User: A tryptophan lies in one of the helices at this site, on a short chain dehydrogenase from Sphingomonadaceae. The binder is a nanobody, numbered sequentially along its chain.

The target sequence is: MTTKYLIAFTNPVSVEQEQAYNDWYNGTHLPEVTALPGFRSAKRFKASASQLAGDPQFQYVALYELDDVETAVAALGKSAPDLTQTDTTAPEMQLIVVEEVFEHVPA

The starting nanobody is: QVQLQESGGGLVQAGGSLRLSCAASGSISSFNLLGWYRQAPGKQRELVAVIVGGVTYYADSVKGRFTISRDNAKNTVYLQMDSLRPEDTAVYYCNARNWRNGRYDYWGQGTQVTVSS

The two are predicted to dock like this:
Amino acid sequence: MTTKYLIAFTNPVSVEQEQAYNDWYNGTHLPEVTALPGFRSAKRFKASASQLAGDPQFQYVALYELDDVETAVAALGKSAPDLTQTDTTAPEMQLIVVEEVFEHVPA
Amino acid sequence: QVQLQESGGGLVQAGGSLRLSCAASGSISSFNLLGWYRQAPGKQRELVAVIVGGVTYYADSVKGRFTISRDNAKNTVYLQMDSLRPEDTAVYYCNARNWRNGRYDYWGQGTQVTVSS
């Protein structure tokens, strides 16, 4: 069984609002989204100060582990108007659903 | 500010097809949820089809008959409706939103689809 993920690339709307953005994301948004049908769990990452190639377009990544893609997408479509929203996120974002196609584990 | 305008509705016989278009006055490439919803008289608005991050979903009642798509170059979302049934009769609304930021949630005015027996 191949685990699937929804990956969200986002930024705060400004440096001044970055704290509020993270407080909302961590304390409200992740709990609300992961409570929806089809979502199992989530974790968030911030771009490291050490980058291999230039500055990233997005400073934050949310990784949602999915039980079922169709169920998760349906729940988002039905429930998005009822989720707690914020004006601290930049409108630019990227979302992608991915599945594992290969894993290499060193011996 | 983005404005959405639906078109392509009308009267069609059962078994027929319609293609709805939703033209945006600005770029739709930045929205993370693009969808079609419908509302029949006396009913609540219900999800018909949605694109989230490039993944599509369809309500069970339309799966296999309807296809949602988008053309970012034309800033347009489409709903191809095949094998129409009388129960598909409704006002159809398109929606483009950022489901995190409520300042970016736009609805069209709706287009009527009527399917006759």

How does it sit?

Model: Its CDR3 loop reaches that tryptophan, the target's Trp24, while CDR2 and the framework rest against the helix bearing the target's Val73 and Gly77. All structures and binding changes here are computational predictions, not experimental observations. Each trial mutates the current lead, the best nanobody so far.

User: What does G53D do in CDR2?

Model: The predicted effect is negative. Gly53 only grazes target Leu95, Ile96 and Val97, and the aspartate variant cannot be placed reliably. A charge may be unwelcome beside these hydrophobic residues, or the loop may need glycine's flexibility.

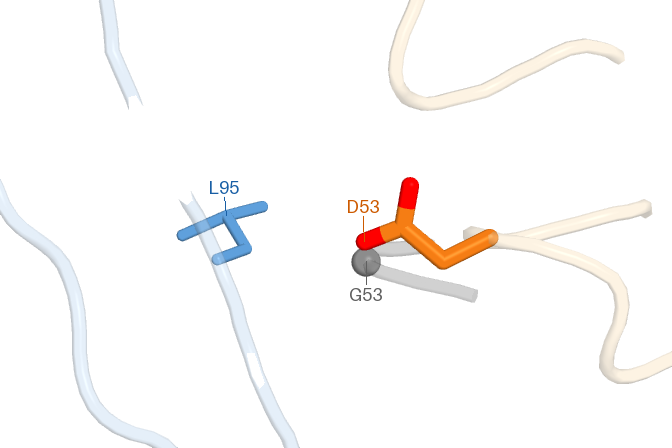
G53D is shown near target Leu95, with the old side chain gray, the new one orange and the target's residues blue. The close-ups each come from a single predicted structure, whose polar contacts are dashed; some don't hold up in repeat predictions, and the text doesn't count them.

User: And Y57F, in the same loop?

Model: Predicted binding is about the same, so the lead stands. Tyr57 lies against target Glu70, Val73 and Ala74, and phenylalanine keeps the latter two. The hydroxyl appears dispensable here.

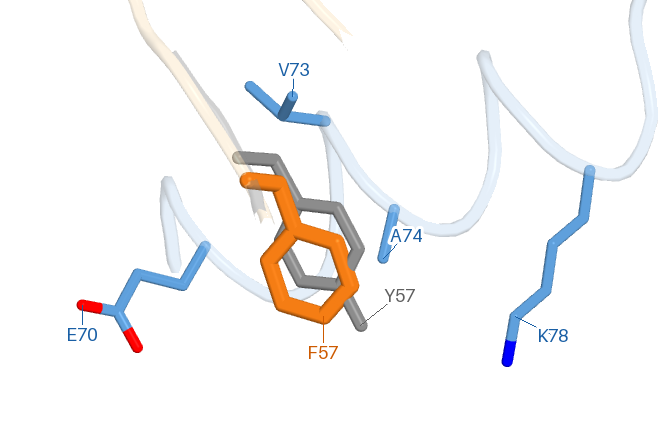
Y57F appears with target Glu70, Val73, Ala74 and Lys78.

User: What about L33S in CDR1 with N101G in CDR3?

Model: The pair gives a predicted loss. Leu33 brushes target Leu76, Gly77 and Ala80, while Asn101 hydrogen-bonds to target Thr89. Both side chains shrink, and with no dependable model of the complex, neither can be singled out.

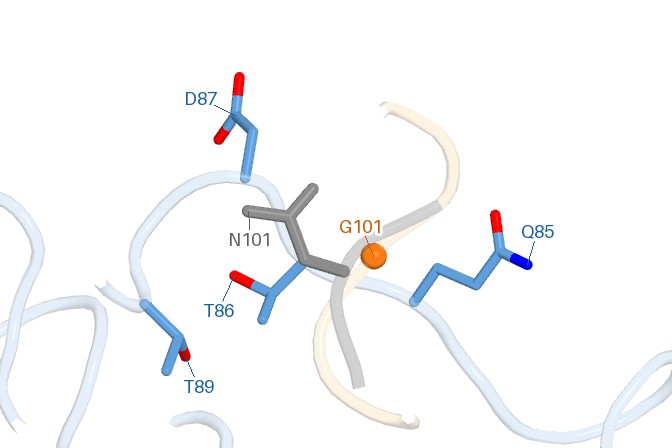
N101G is drawn beside target Gln85, Thr86, Asp87 and Thr89.

User: How does Y57R fare?

Model: It is a poorer predicted binder, and its placement is uncertain. Arginine could in principle pair with target Glu70, but a flexible, charged side chain may cover target Val73 and Ala74 less well than the ring does.

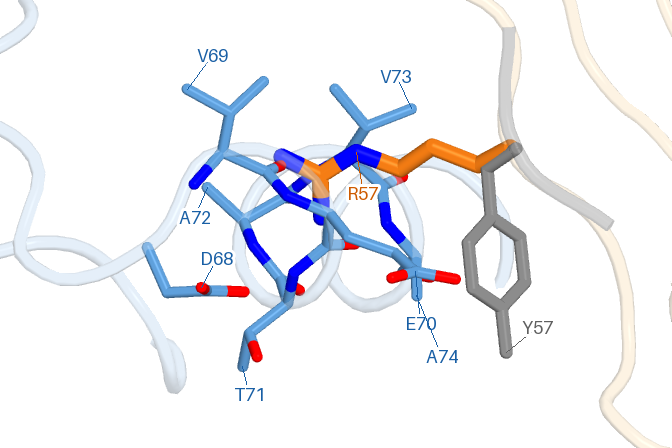
Y57R, laid onto the earlier pose, is shown along target Asp68 to Ala74.

User: What happens with R97K in CDR3?

Model: The modelled interface holds level, and Arg97 stays. Arginine touches target Ala80 and Pro81, whereas lysine reaches only Ala80. Either long, positive side chain seems adequate.

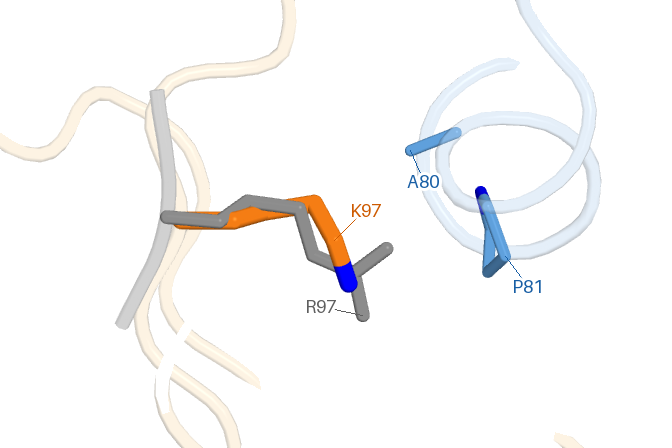
R97K sits beside target Ala80 and Pro81.

User: Suppose G53Y is combined with R103F in CDR3?

Model: The modelled interface deteriorates. No trustworthy arrangement emerges. Tyrosine may crowd the target strand around Leu95, and phenylalanine removes a positive charge that lay against target Asp87. Either could be responsible.

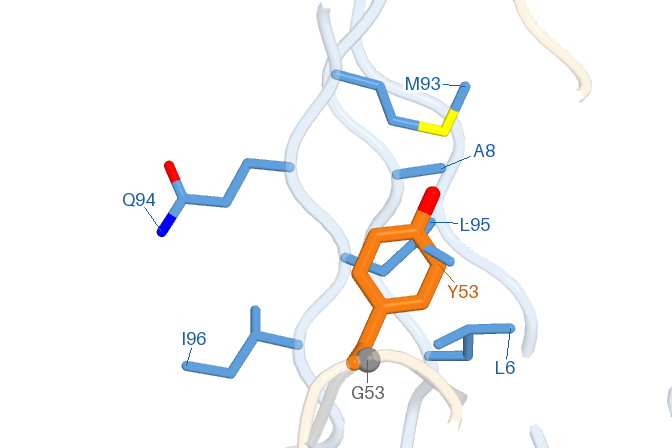
G53Y, overlaid on the earlier pose, is shown with target Leu6, Ala8 and Met93 to Ile96.

User: What of S30M in CDR1 with W99I in CDR3?

Model: The predicted effect is neutral, and neither is kept. Met30 settles against target Pro91, which serine only skimmed. Trp99 rests on target His29, Val33, Leu76 and Leu83, while the smaller isoleucine hardly reaches that patch. A gain could be offsetting a loss.

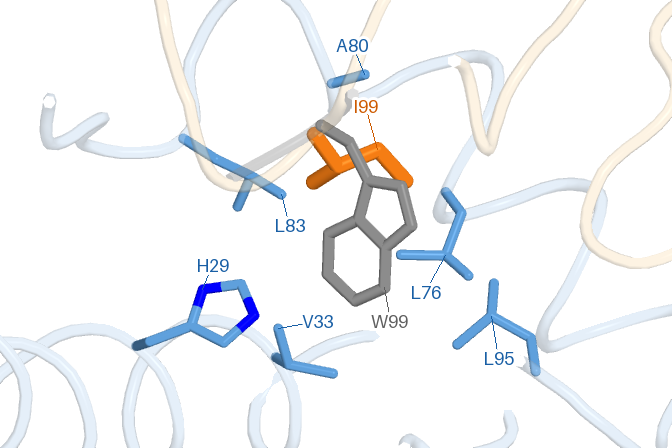
W99I is shown among target His29, Val33, Leu76, Ala80, Leu83 and Leu95.

User: And T56F in CDR2 with W99H?

Model: Predicted binding is essentially unchanged, so the lead remains. Thr56 grazes target Val73, and phenylalanine finds no lasting contact. His99 only skims the patch tryptophan covered, suggesting that this design depends little on the large ring.

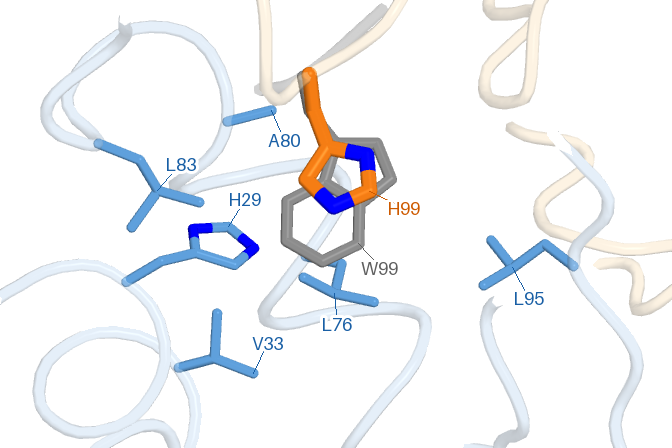
W99H is drawn with target His29, Val33, Leu76, Ala80, Leu83 and Leu95.

User: What comes of Y57S with N101L?

Model: There is a large predicted gain, and both enter the current lead. Ser57 keeps contact with target Val73 and Ala74 and hydrogen-bonds to the backbone of Glu70. Leu101 trades asparagine's hydrogen bonds for packing against target Thr86, Thr89 and Pro91. Although polar, that loop offers methyl groups and a proline ring that plausibly suit leucine. This trial cannot divide the credit.

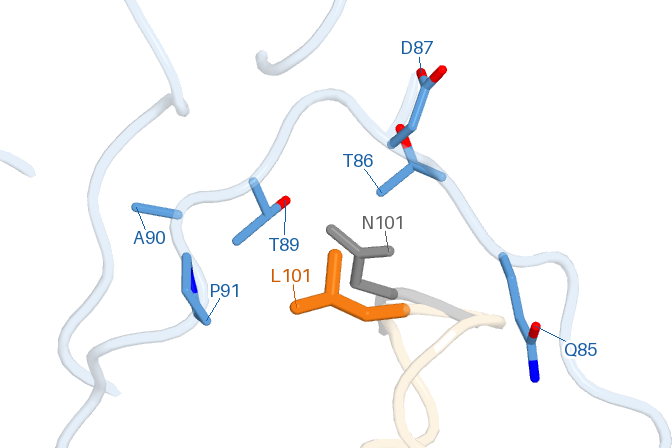
N101L lies by target Gln85, Thr86, Asp87, Thr89, Ala90 and Pro91.

User: How about F31T and N32M in CDR1?

Model: The result is a far poorer predicted binder, with no reliable placement. Phe31 only brushes target Met93, while Asn32 lies against Met93 and Leu95. Losing the aromatic ring or lengthening its neighbor might disturb the loop, but the two are not separated.

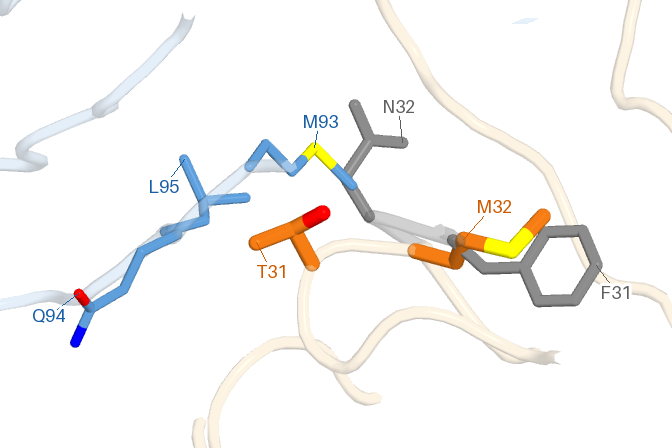
F31T and N32M, laid onto the earlier pose, appear with target Met93, Gln94 and Leu95.

User: What does V50I do in CDR2?

Model: It brings a large predicted loss. Val50 sits against target Val73, and the variant has no convincing bound arrangement. There may be no room for an extra carbon so close to the helix.

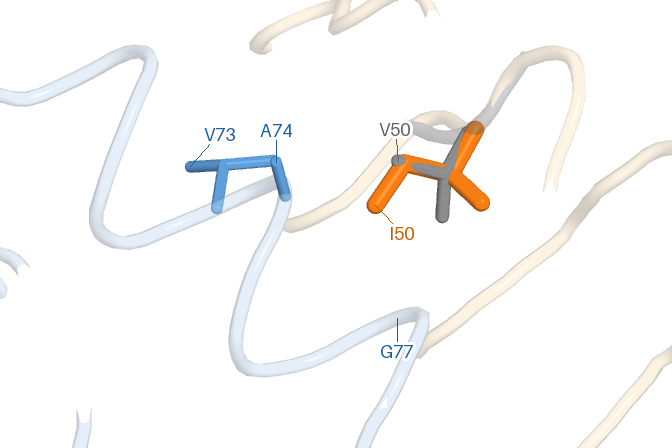
V50I faces target Val73, Ala74 and Gly77.

User: And R100W in CDR3?

Model: The modelled interface improves, and Trp100 joins the lead. Arginine touched target Trp24 and His29 and hydrogen-bonded to Tyr25 and His29. Tryptophan gives up those bonds but keeps the packing and adds target Thr10, Thr89, Met93 and Leu95. The backbone bond to target Thr86 survives. This largely nonpolar pocket probably prefers a broad ring to a charge.

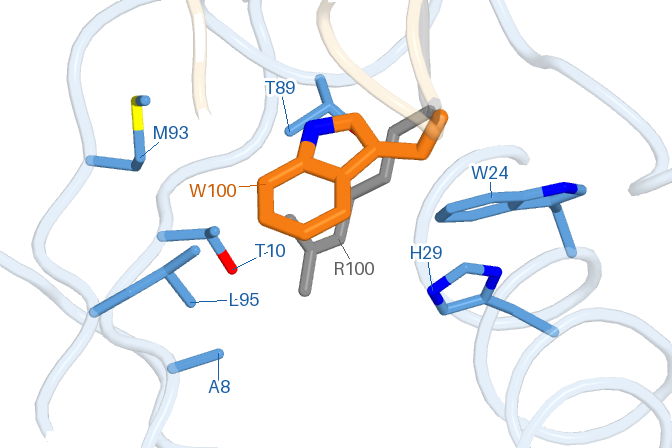
R100W is surrounded by target Ala8, Thr10, Trp24, His29, Thr89, Met93 and Leu95.

User: What about Y104W, further along CDR3?

Model: The predicted effect is strongly negative. Both rings lie against target Pro91, but elsewhere the binder's Leu47, Ser57 and Arg97 lose contact with target Ala74, Glu70 and Pro81, respectively. The larger ring may nudge the nanobody away from that helix.

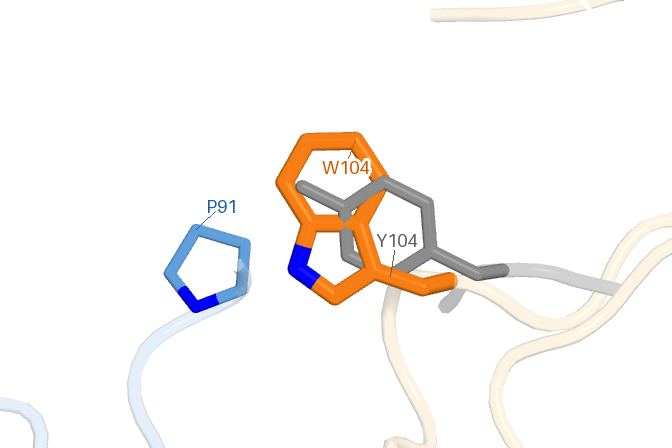
Y104W is shown against target Pro91.

User: How does L33I turn out?

Model: The modelled interface deteriorates sharply. Leu33 now rests on target Leu76, which isoleucine scarcely reaches, and the binder's Arg97 and Trp99 also lose target Ala80. Branching nearer the backbone probably gives the wrong shape for this spot.

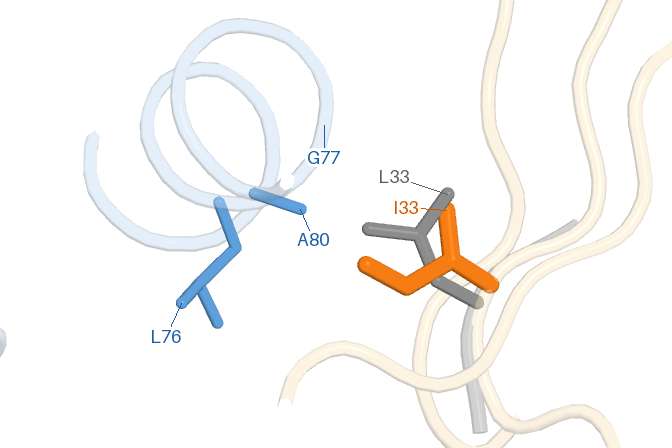
L33I appears with target Leu76, Gly77 and Ala80.

User: What does D105N do in CDR3?

Model: It yields a better predicted binder and is carried forward. Neither side chain makes steady contact with the target, so the contacts do not explain the gain. Removing a negative charge might help near an acidic target, but that is conjecture.

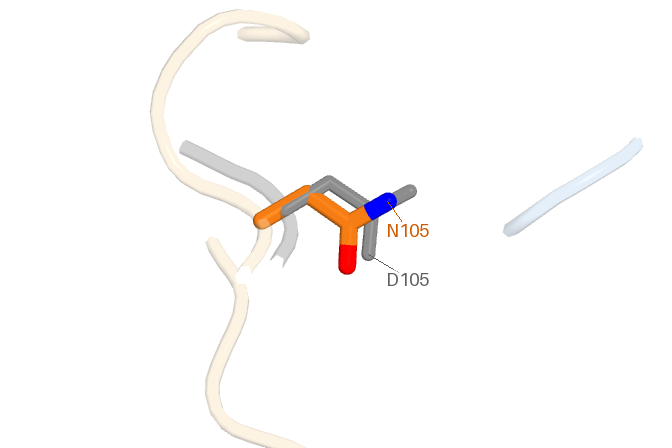
D105N is shown with no target residue close enough to draw.

User: What if S57Y restores the tyrosine?

Model: The predicted loss is large, so Ser57 stays. Tyrosine touches target Glu70 and Ala74 but loses Val73 and serine's hydrogen bond to the Glu70 backbone. The binder's Val50 also leaves target Val73, and its Leu33 leaves Leu76. In this setting, the ring seems to hold the helix at a distance.

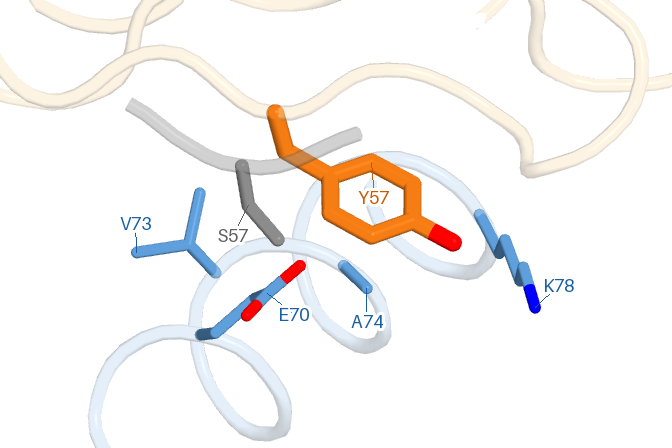
S57Y is drawn beside target Glu70, Val73, Ala74 and Lys78.

User: And W99I alone, on the current lead?

Model: This is a much poorer predicted binder. Isoleucine gives up tryptophan's close fit with target His29, Val33, Leu76 and Leu83, and the binder's Trp100 loses target Thr10. The same mutation was tolerated alongside S30M, so its cost appears to depend on the surrounding residues.

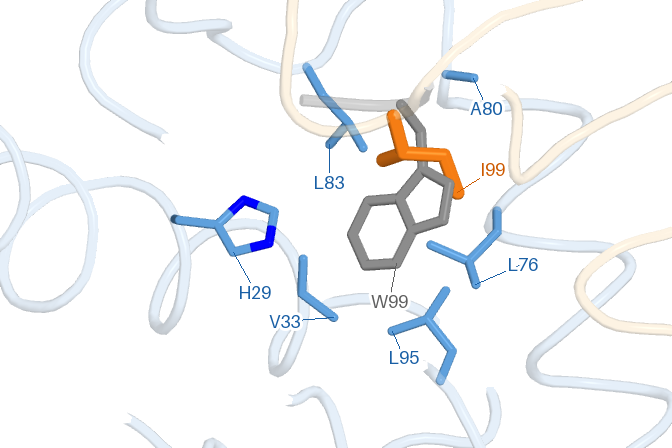
W99I appears amid target His29, Val33, Leu76, Ala80, Leu83 and Leu95.

User: What about S57Y and W99I together?

Model: The predicted effect is positive, and the pair becomes the current lead, although each alone caused a large predicted loss. The nanobody shifts position. Tyr57 lies against target Ala74 and Lys78, away from serine's partners Glu70 and Val73, and Ile99 holds only Leu76 of tryptophan's patch. The binder's Tyr37 gains target Pro81, and its Val50 gains Gly77. Plausibly, the smaller residue 99 permits a pose that accommodates the tyrosine.

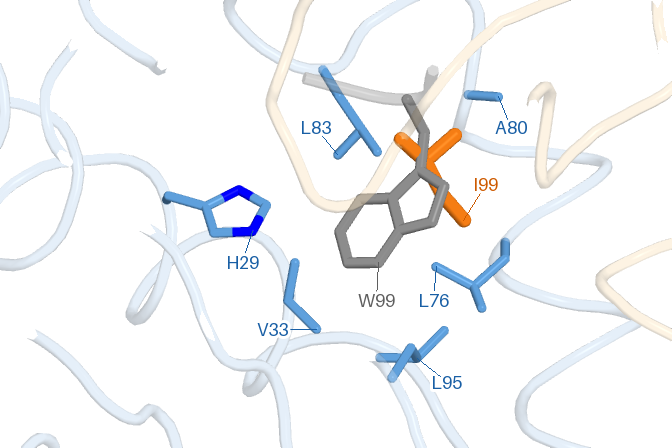
W99I from the paired variant is shown with target His29, Val33, Leu76, Ala80, Leu83 and Leu95.

User: Which design is best overall?

Model: That one, a far better predicted binder than the start, with a confidently modelled interface. It carries W99I, R100W, N101L and D105N, with position 57 back to tyrosine.

Its sequence is: QVQLQESGGGLVQAGGSLRLSCAASGSISSFNLLGWYRQAPGKQRELVAVIVGGVTYYADSVKGRFTISRDNAKNTVYLQMDSLRPEDTAVYYCNARNIWLGRYNYWGQGTQVTVSS

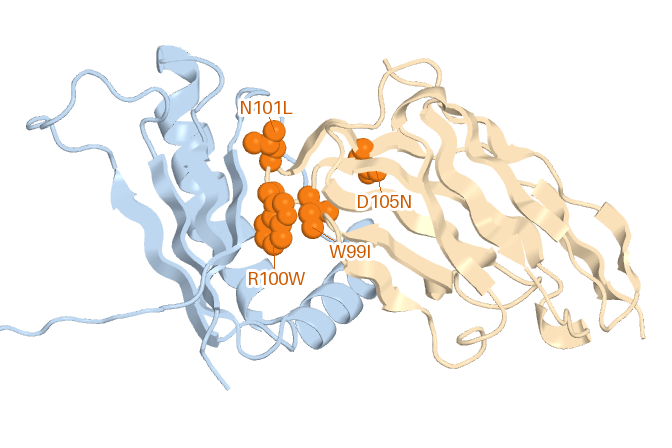
The final complex has the target in pale blue, the binder in pale orange and side chains that differ from the start as orange spheres.

User: What does this target want from a binder?

Model: The predictions favor a hydrophobic CDR3 tip. A large aromatic at binder position 100 fills the pocket, lined in the final pose by target Leu6, Phe39, Tyr64, Leu76 and Leu95. The binder's Leu101 covers target Thr10, Thr89, Pro91 and Met93, though its contribution is never isolated. Its Gly102 and Arg103 hydrogen-bond to the backbone of the target's Thr86 to Thr89 loop, and its Tyr104 meets target Pro91.

Along the target helix from Val73 to Pro81, the predictions favor a close fit, supplied by the binder's Tyr37, Leu47, Val50 and Arg97. Positions 57 and 99 are best chosen together: with the improved tip, serine suits tryptophan and tyrosine suits isoleucine. Asparagine is preferred to aspartate at 105.

The predictions argue against isoleucine at binder positions 33 and 50, tryptophan at 104, arginine at 57 and aspartate at 53. Paired mutations also suggest caution in adding bulk at 53 or altering Phe31 and Asn32.